The target is a PqqD family peptide modification chaperone from Alphaproteobacteria.

Target sequence: MTEFFSFVSKAEKIRCRPEEAGNHLLYNPRTDLLHIVDLRGKQIFDLCDGRAIDDVVREGCALFEGTASTVAAQQVLDFLCALKRRDLVVMR

Starting nanobody, numbered sequentially along the chain: QVQLQESGGGLVQAGGSLRLSCAVSGSLSSFNRMGWYRQAPGKQREFVASIFGDDWTFYRDSVKGRFTISRDNAKNTVYLQMNSLKPEDTAVYYCNARGYIRINSPSPLDYWGQGTQVTVSS

Computed backbone of the complex, before any changes:
């Protein structure tokens, strides 16, 4: 049975550290890869607490000043997909 | 061109200690992540330890408490202190360097040393 993903959480054991200029480091111990995100990316990552993906998109859009809502929503979705590809979040 | 050269390997009895060094040509401070991998014959290369900055470190569970990674930017050198060595630690140990990954960008190139042999006899 194929299911759409409806919810998103941070992957287990992801380590995080603040960096300069609002950037944050995200380390995945399973891949041994160190990622850097800006403040907006960190804020979106922090929304990934098991809530519905639609809620992450809606709340994430508020982080995009002066951007049309459909464009902002697509950017949040693209970012969540990138996090999933990096094994930084899990989706169900 | 970044080059990594490991040294300090050798033969040691179980329970003994070795300190591996990784000399980095160019500037060690240019790398956010330095680390050690190892590969025993017939096995896949496996993670041993990583260090970011001076003290943000991560270890493979089987070496935690026995191995310590450190870096000295002034000497352009990364170290792996290996204590309480066991026969299962026998492997070629590789130093590895990589930069940050931006989420939407391709991964940066990994840099690898040529390896140093560690043999732990019973």
């Amino acid at each position: 049975m194929t299911e759409f993903f409806s919810f998103v959480s941070k992957a287990e054991k992801i380590r995080c550290r603040p960096e300069e200029a609002g950037n944050h480091l995200l380390y995945n111990p399973r891949t041994d890869l160190l990622h850097i995100v800006d403040l907006r990316g960190k804020q979106i990552f922090d929304l990934c607490d098991g809530r519905a993906i639609d809620d992450v998109v809606r709340e994430g859009c508020a982080l995009f000043e002066g951007t049309a809502s459909t464009v902002a929503a697509q950017q949040v979705l693209d970012f969540l997909c990138a996090l999933k590809r990096r094994d930084l979040v899990v989706m169900r | 061109q970044v080059q990594l050269q490991e040294s300090g390997g050798g033969l040691v009895q179980a329970g003994g200690s070795l300190r591996l060094s990784c000399a980095v040509s160019g500037s060690l401070s240019s790398f956010n992540r330095m680390g050690w991998y190892r590969q025993a014959p017939g096995k896949q290369r496996e993670f041993v330890a990583s260090i970011f900055g001076d003290d943000w470190t991560f270890y493979r569970d089987s070496v935690k408490g026995r191995f310590t990674i450190s870096r000295d930017n002034a000497k352009n050198t990364v170290y792996l202190q290996m204590n309480s060595l066991k026969p299962e630690d026998t492997a070629v140990y590789y130093c590895n360097a990589r930069g940050y990954i931006r989420i939407n960008s391709p991964s940066p190139l990994d840099y690898w040393g040529q390896g140093t042999q560690v043999t732990v006899s019973s």

All structures and outcomes described here are computed predictions, not experimental measurements.

The first mutant, Tyr100Glu in the binder's CDR3, is expected to be a weaker binder. Tyr100 rests on the target's Leu25, Leu34 and Ile36, whereas the glutamate mutant cannot be placed reliably. This greasy patch probably offers a charged group nothing in return for the water it must shed.

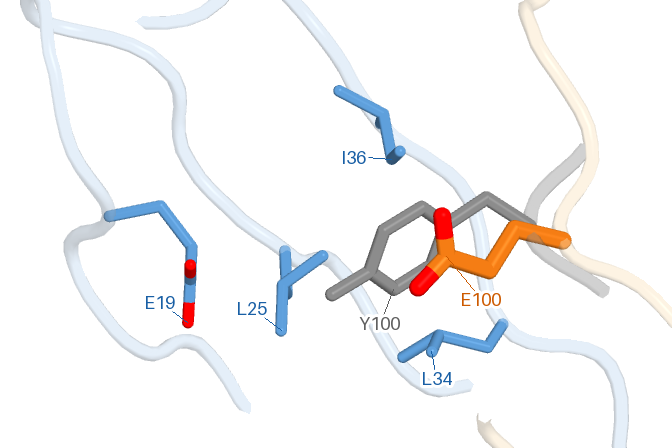
Tyr100Glu near target Leu25, Leu34 and Ile36, with the old side chain gray, the new one orange and target residues blue. Here and below, any dashes link polar atoms that lie close in one sampled model; the text goes by what most predictions agree on, which may be fewer bonds.

Tyr100Val, at the same position, is expected to be a stronger binder. Valine keeps contact with the target's Leu34 and Ile36 and trades Leu25 for His35. Small, nonpolar and β-branched, it may fit against this target strand more comfortably than a ring. Val100 joins the best design so far.

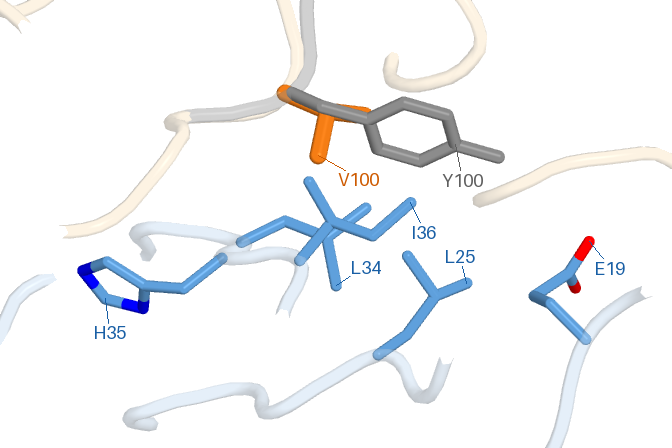
Tyr100Val beside target Leu25, Leu34, His35 and Ile36.

With Asn104Ser in CDR3, a much weaker binder is expected. Asparagine only grazes the target's Asp78 and Ala82, and serine only grazes Ala82. Such faint contacts do not explain the loss.

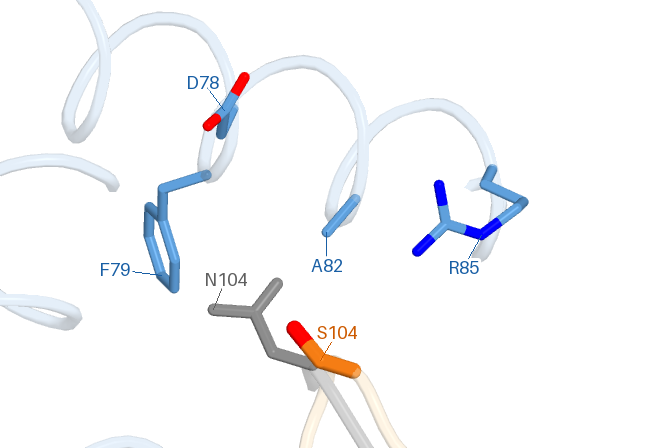
Asn104Ser near target Asp78 and Ala82.

Combining Arg33Asp in CDR1, Phe58Tyr in CDR2 and Ile103Val in CDR3 is expected to give a much weaker binder. Arg33 forms a salt bridge with the target's Asp32, Phe58 lies against target Arg15 and Tyr27, and Ile103 fills a largely hydrophobic target pocket. The mutant has no dependable modelled arrangement. Charge repulsion at position 33 is plausible, but this mutant cannot separate the substitutions.

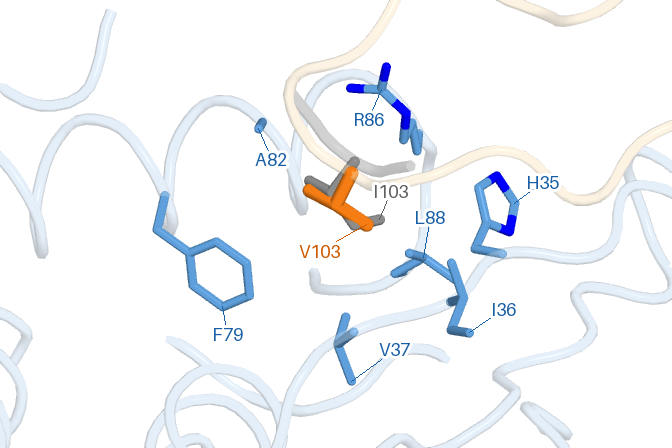
Ile103Val among target His35, Val37, Phe79 and Ala82.

Ile101Leu in CDR3 is also expected to be a much weaker binder. Both residues form backbone hydrogen bonds with the target's Leu34 and Ile36 and touch its His35. Leucine, however, leaves target Leu33 for Arg86, to which the binder's Ile103 gains a backbone hydrogen bond. Isoleucine's branching close to the backbone probably suits both the strand-like pairing and the packing on Leu33.

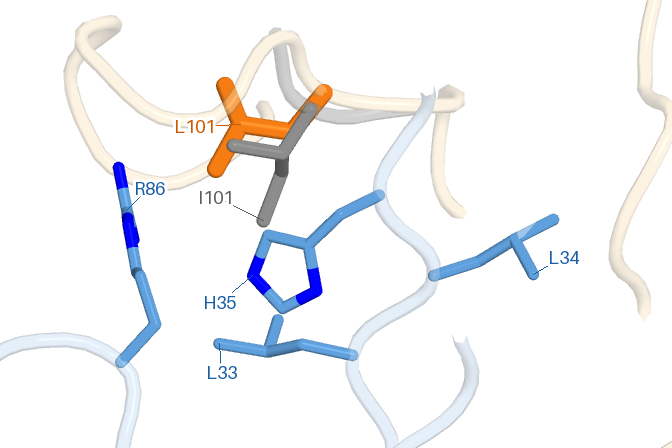
Ile101Leu beside target Leu33, Leu34, His35 and Arg86.

A weaker binder is expected from Arg102Tyr, next along CDR3. Both side chains lean on the target's Ile36, so the contacts leave the difference unexplained.

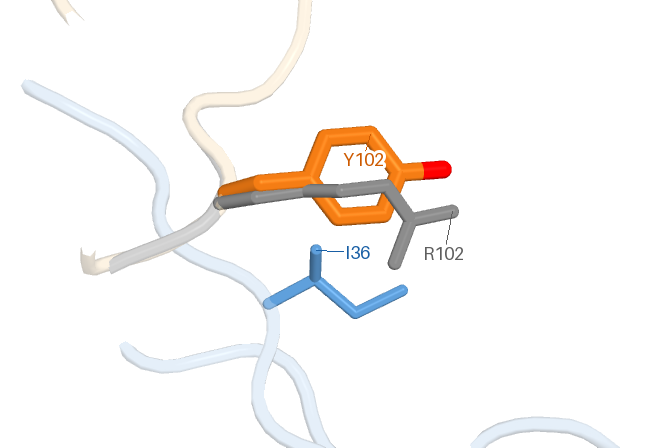
Arg102Tyr beside target Ile36.

The mutant carrying Ser50Asn in CDR2 with Arg98Gly and Asn104Arg in CDR3 is expected to be a much weaker binder. Ser50 hydrogen-bonds to the target's Asp32, and Arg98 engages both the charge and the backbone of that aspartate while touching target Leu33. Asn104 makes little contact. No trustworthy complex emerges for the mutant. Glycine cannot replace arginine's side-chain interactions, though any of the substitutions could contribute.

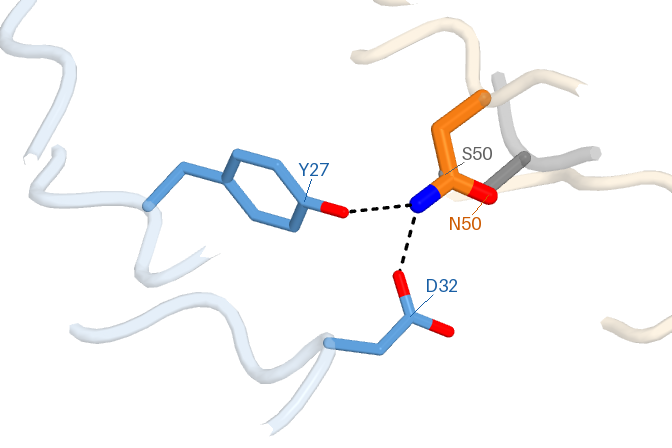
Ser50Asn near target Tyr27 and Asp32.

For Phe58Met in CDR2, the expectation is again a much weaker binder. The phenylalanine ring sits against the target's Arg15 and Tyr27, and with methionine the binder's placement becomes uncertain. A flat aromatic face probably suits these neighbours better than a flexible chain.

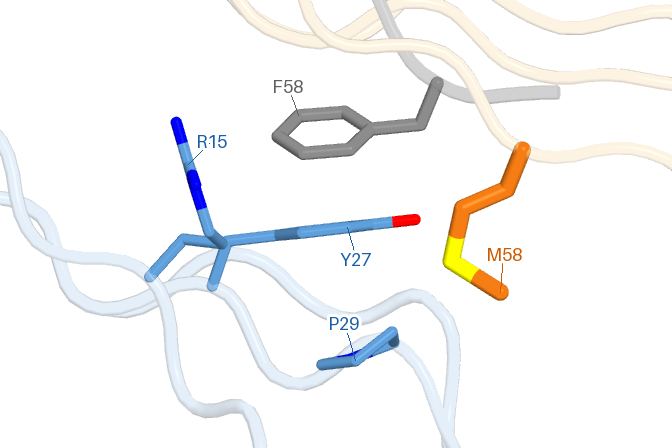
Phe58Met near target Arg15 and Tyr27.

Ser105Arg in CDR3 is expected to be an equally strong binder, or nearly so, and is not kept. Either residue hydrogen-bonds to the target's Arg86 through its own backbone, which may explain why the side chain matters little.

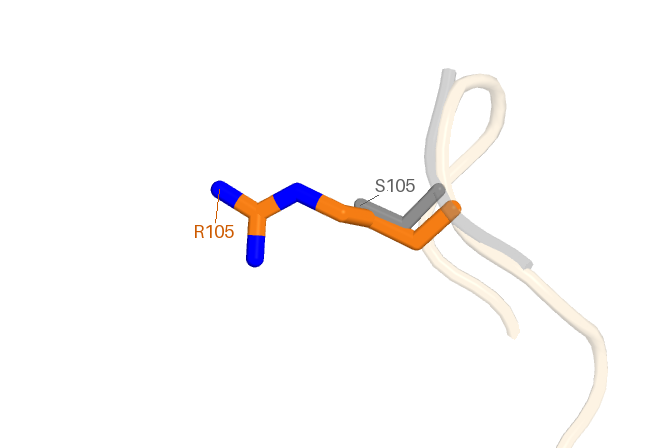
Ser105Arg, with no target residue close enough to be drawn.

Ile103Tyr is expected to yield a weaker binder. Isoleucine nestles among the target's His35, Val37, Phe79, Ala82 and Leu83. Tyrosine keeps only Phe79 and Ala82, adding a hydrogen bond to the Phe79 backbone, and the binder's Ser107 loses its bond to target Arg86. The ring appears too large for the pocket between strand and helix.

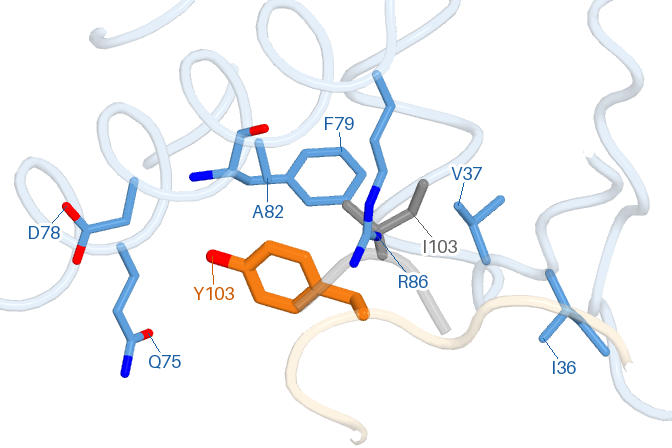
Ile103Tyr near target Val37, Phe79 and Ala82.

On its own, Arg33Asp is expected to make a much weaker binder. The salt bridge to the target's Asp32 disappears, the binder shifts, and the new aspartate ends up against target Ile36. The binder's Arg98 loses its bond to the Asp32 backbone, and its Ile103 pulls away from target Val37 and Leu83. Repulsion between the aspartates is a likely cause, and could alone account for the earlier mutant containing this substitution.

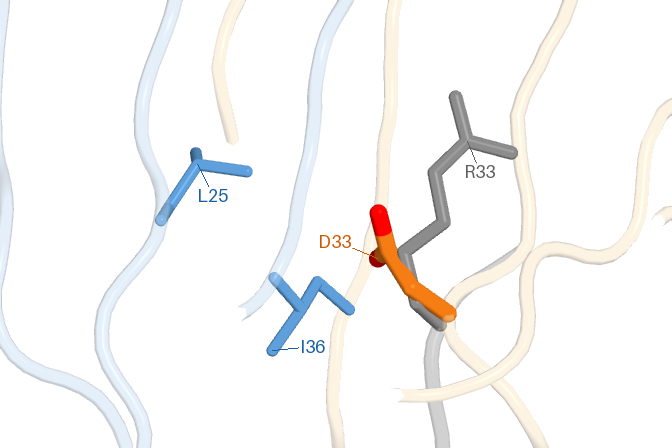
Arg33Asp near target Leu25 and Ile36, with the old binder laid onto the new pose.

Arg33His is expected to be a stronger binder. Histidine exchanges the salt bridge for a hydrogen bond to the target's Asp32 and lies against Asp32 and Leu34. The binder also gains hydrogen bonds from its Thr57 backbone to target Arg15, and from Arg98 to the backbone of target Thr31. A full positive charge thus seems unnecessary here, and a compact polar ring may fit better. His33 is carried forward.

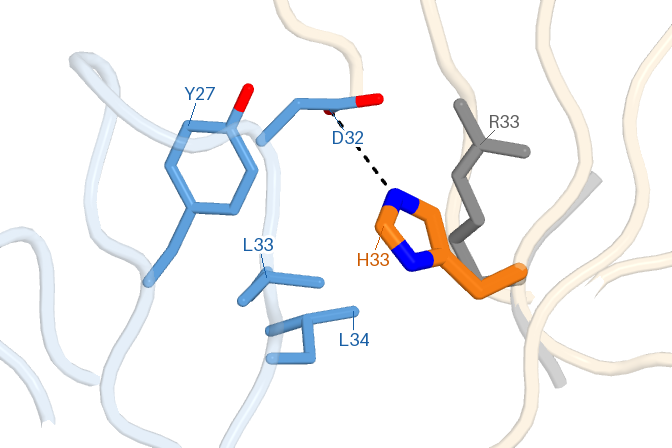
Arg33His beside target Asp32 and Leu34.

Together, Phe31Leu in CDR1, Phe52Tyr in CDR2 and Ile103Val in CDR3 are expected to produce a stronger binder. Position 31 has no lasting target contact before or after. Tyr52 retains phenylalanine's packing on target Arg17, Leu25 and Leu34, and its hydroxyl can now bond to Glu19. Val103 keeps the pocket contacts, reaches target Leu83, which isoleucine was no longer touching, and forms backbone hydrogen bonds with target Ile36 and Arg86.

Elsewhere, the binder's Val100 gains contact with target Leu25, while its His33, Tyr37 and Ser50 lose contacts with target Asp32. The added hydroxyl and closer backbone pairing may outweigh those losses, but no single substitution can be credited. All three enter the best design so far.

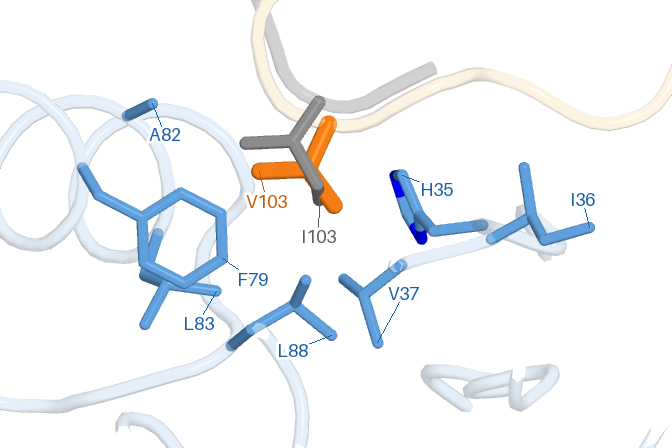
Ile103Val among target His35, Ile36, Val37, Phe79, Ala82 and Leu83.

Arg98Lys is expected to be neither a stronger nor a weaker binder, and arginine stays. Lysine still touches the target's Leu33 but replaces a hydrogen bond to the Asp32 backbone with a salt bridge to its side chain. The binder's His33 and Tyr37 regain bonds to that aspartate, while Val100 loses target Leu25 and Val103 loses its pairing with target Ile36. These changes appear to cancel.

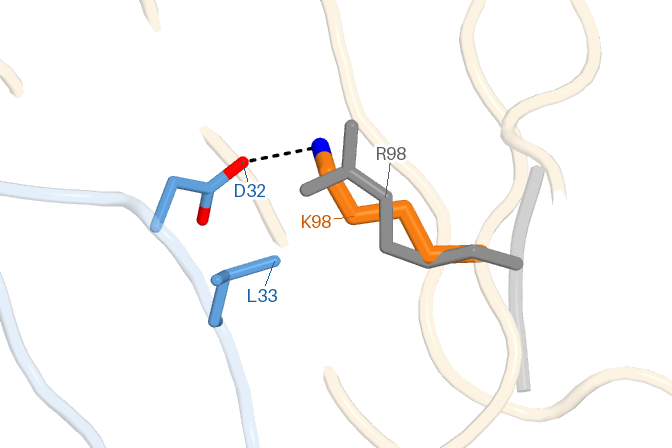
Arg98Lys beside target Asp32 and Leu33.

A much weaker binder is expected when Arg102Ile, Asn104Ser and Pro108Leu are combined in CDR3. Position 102 still leans on the target's Ile36, Ser104 brushes Phe79 as well as Ala82, and position 108 makes no consistent contact either way. The binder's Ser107 loses its hydrogen bond to target Arg86. Asn104Ser is a suspect given its earlier effect, although losing proline could also loosen the loop.

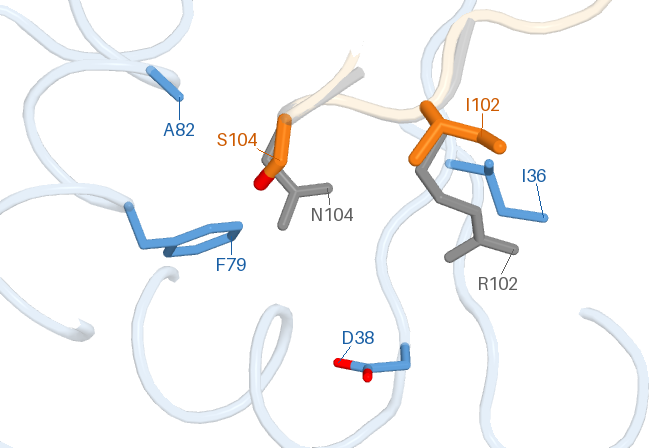
Arg102Ile and Asn104Ser near target Ile36, Phe79 and Ala82.

Asp55Tyr in CDR2 is expected to be a comparable binder and is not adopted. Aspartate forms a salt bridge with the target's Arg17, whereas tyrosine lies against Arg17 and hydrogen-bonds to Glu19. The binder's Tyr52 loses its own bond to Glu19, so the mutant seems merely to exchange interactions.

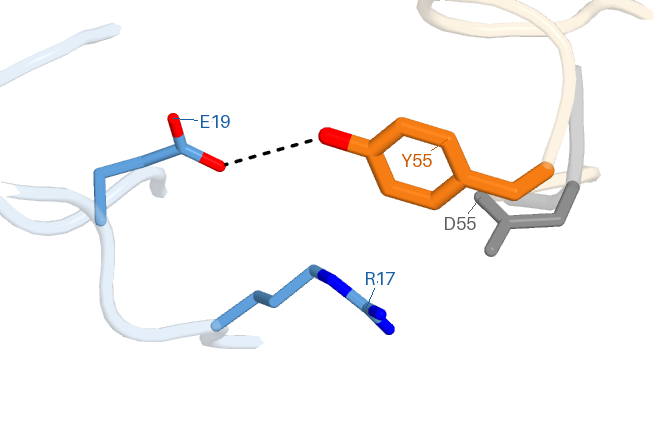
Asp55Tyr near target Arg17 and Glu19.

The best design overall carries Phe31Leu, Arg33His, Phe52Tyr, Tyr100Val and Ile103Val. It is expected to be a much stronger binder than the starting nanobody, and its interface is predicted with confidence.

Final sequence: QVQLQESGGGLVQAGGSLRLSCAVSGSLSSLNHMGWYRQAPGKQREFVASIYGDDWTFYRDSVKGRFTISRDNAKNTVYLQMNSLKPEDTAVYYCNARGVIRVNSPSPLDYWGQGTQVTVSS

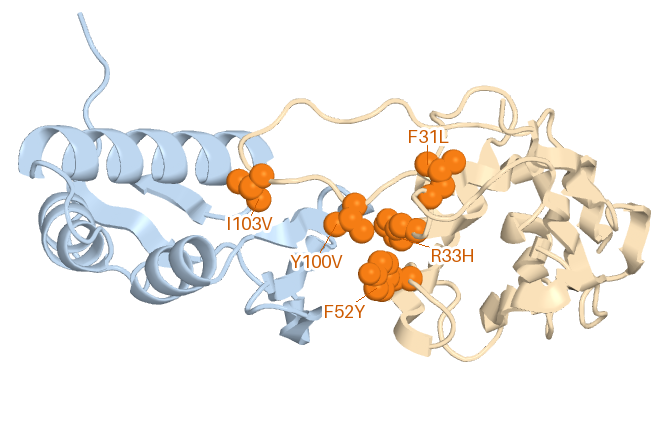
The final complex, with the target pale blue, the binder pale orange and side chains that differ from the start as orange spheres.

The predictions favor a binder whose CDR3 pairs, backbone to backbone, with the target strand around Leu34 and Ile36. That stretch prefers β-branched nonpolar side chains: valine at binder position 100, isoleucine at 101, and valine or isoleucine at 103, in the pocket beside the target's Phe79. In CDR2, the aromatic Tyr52, Trp56 and Phe58 cover the surface around target Arg15, Arg17, Leu25 and Tyr27, with Asp55 or a tyrosine meeting Arg17. Near the target's Asp32, histidine is favored at binder position 33, and either arginine or lysine serves at 98.

The predictions disfavor acidic residues at binder positions 33 and 100, leucine at 101, tyrosine at 102 or 103, and methionine in place of the ring at 58. They also favor leaving the binder's Asn104 alone, even though it scarcely meets the target.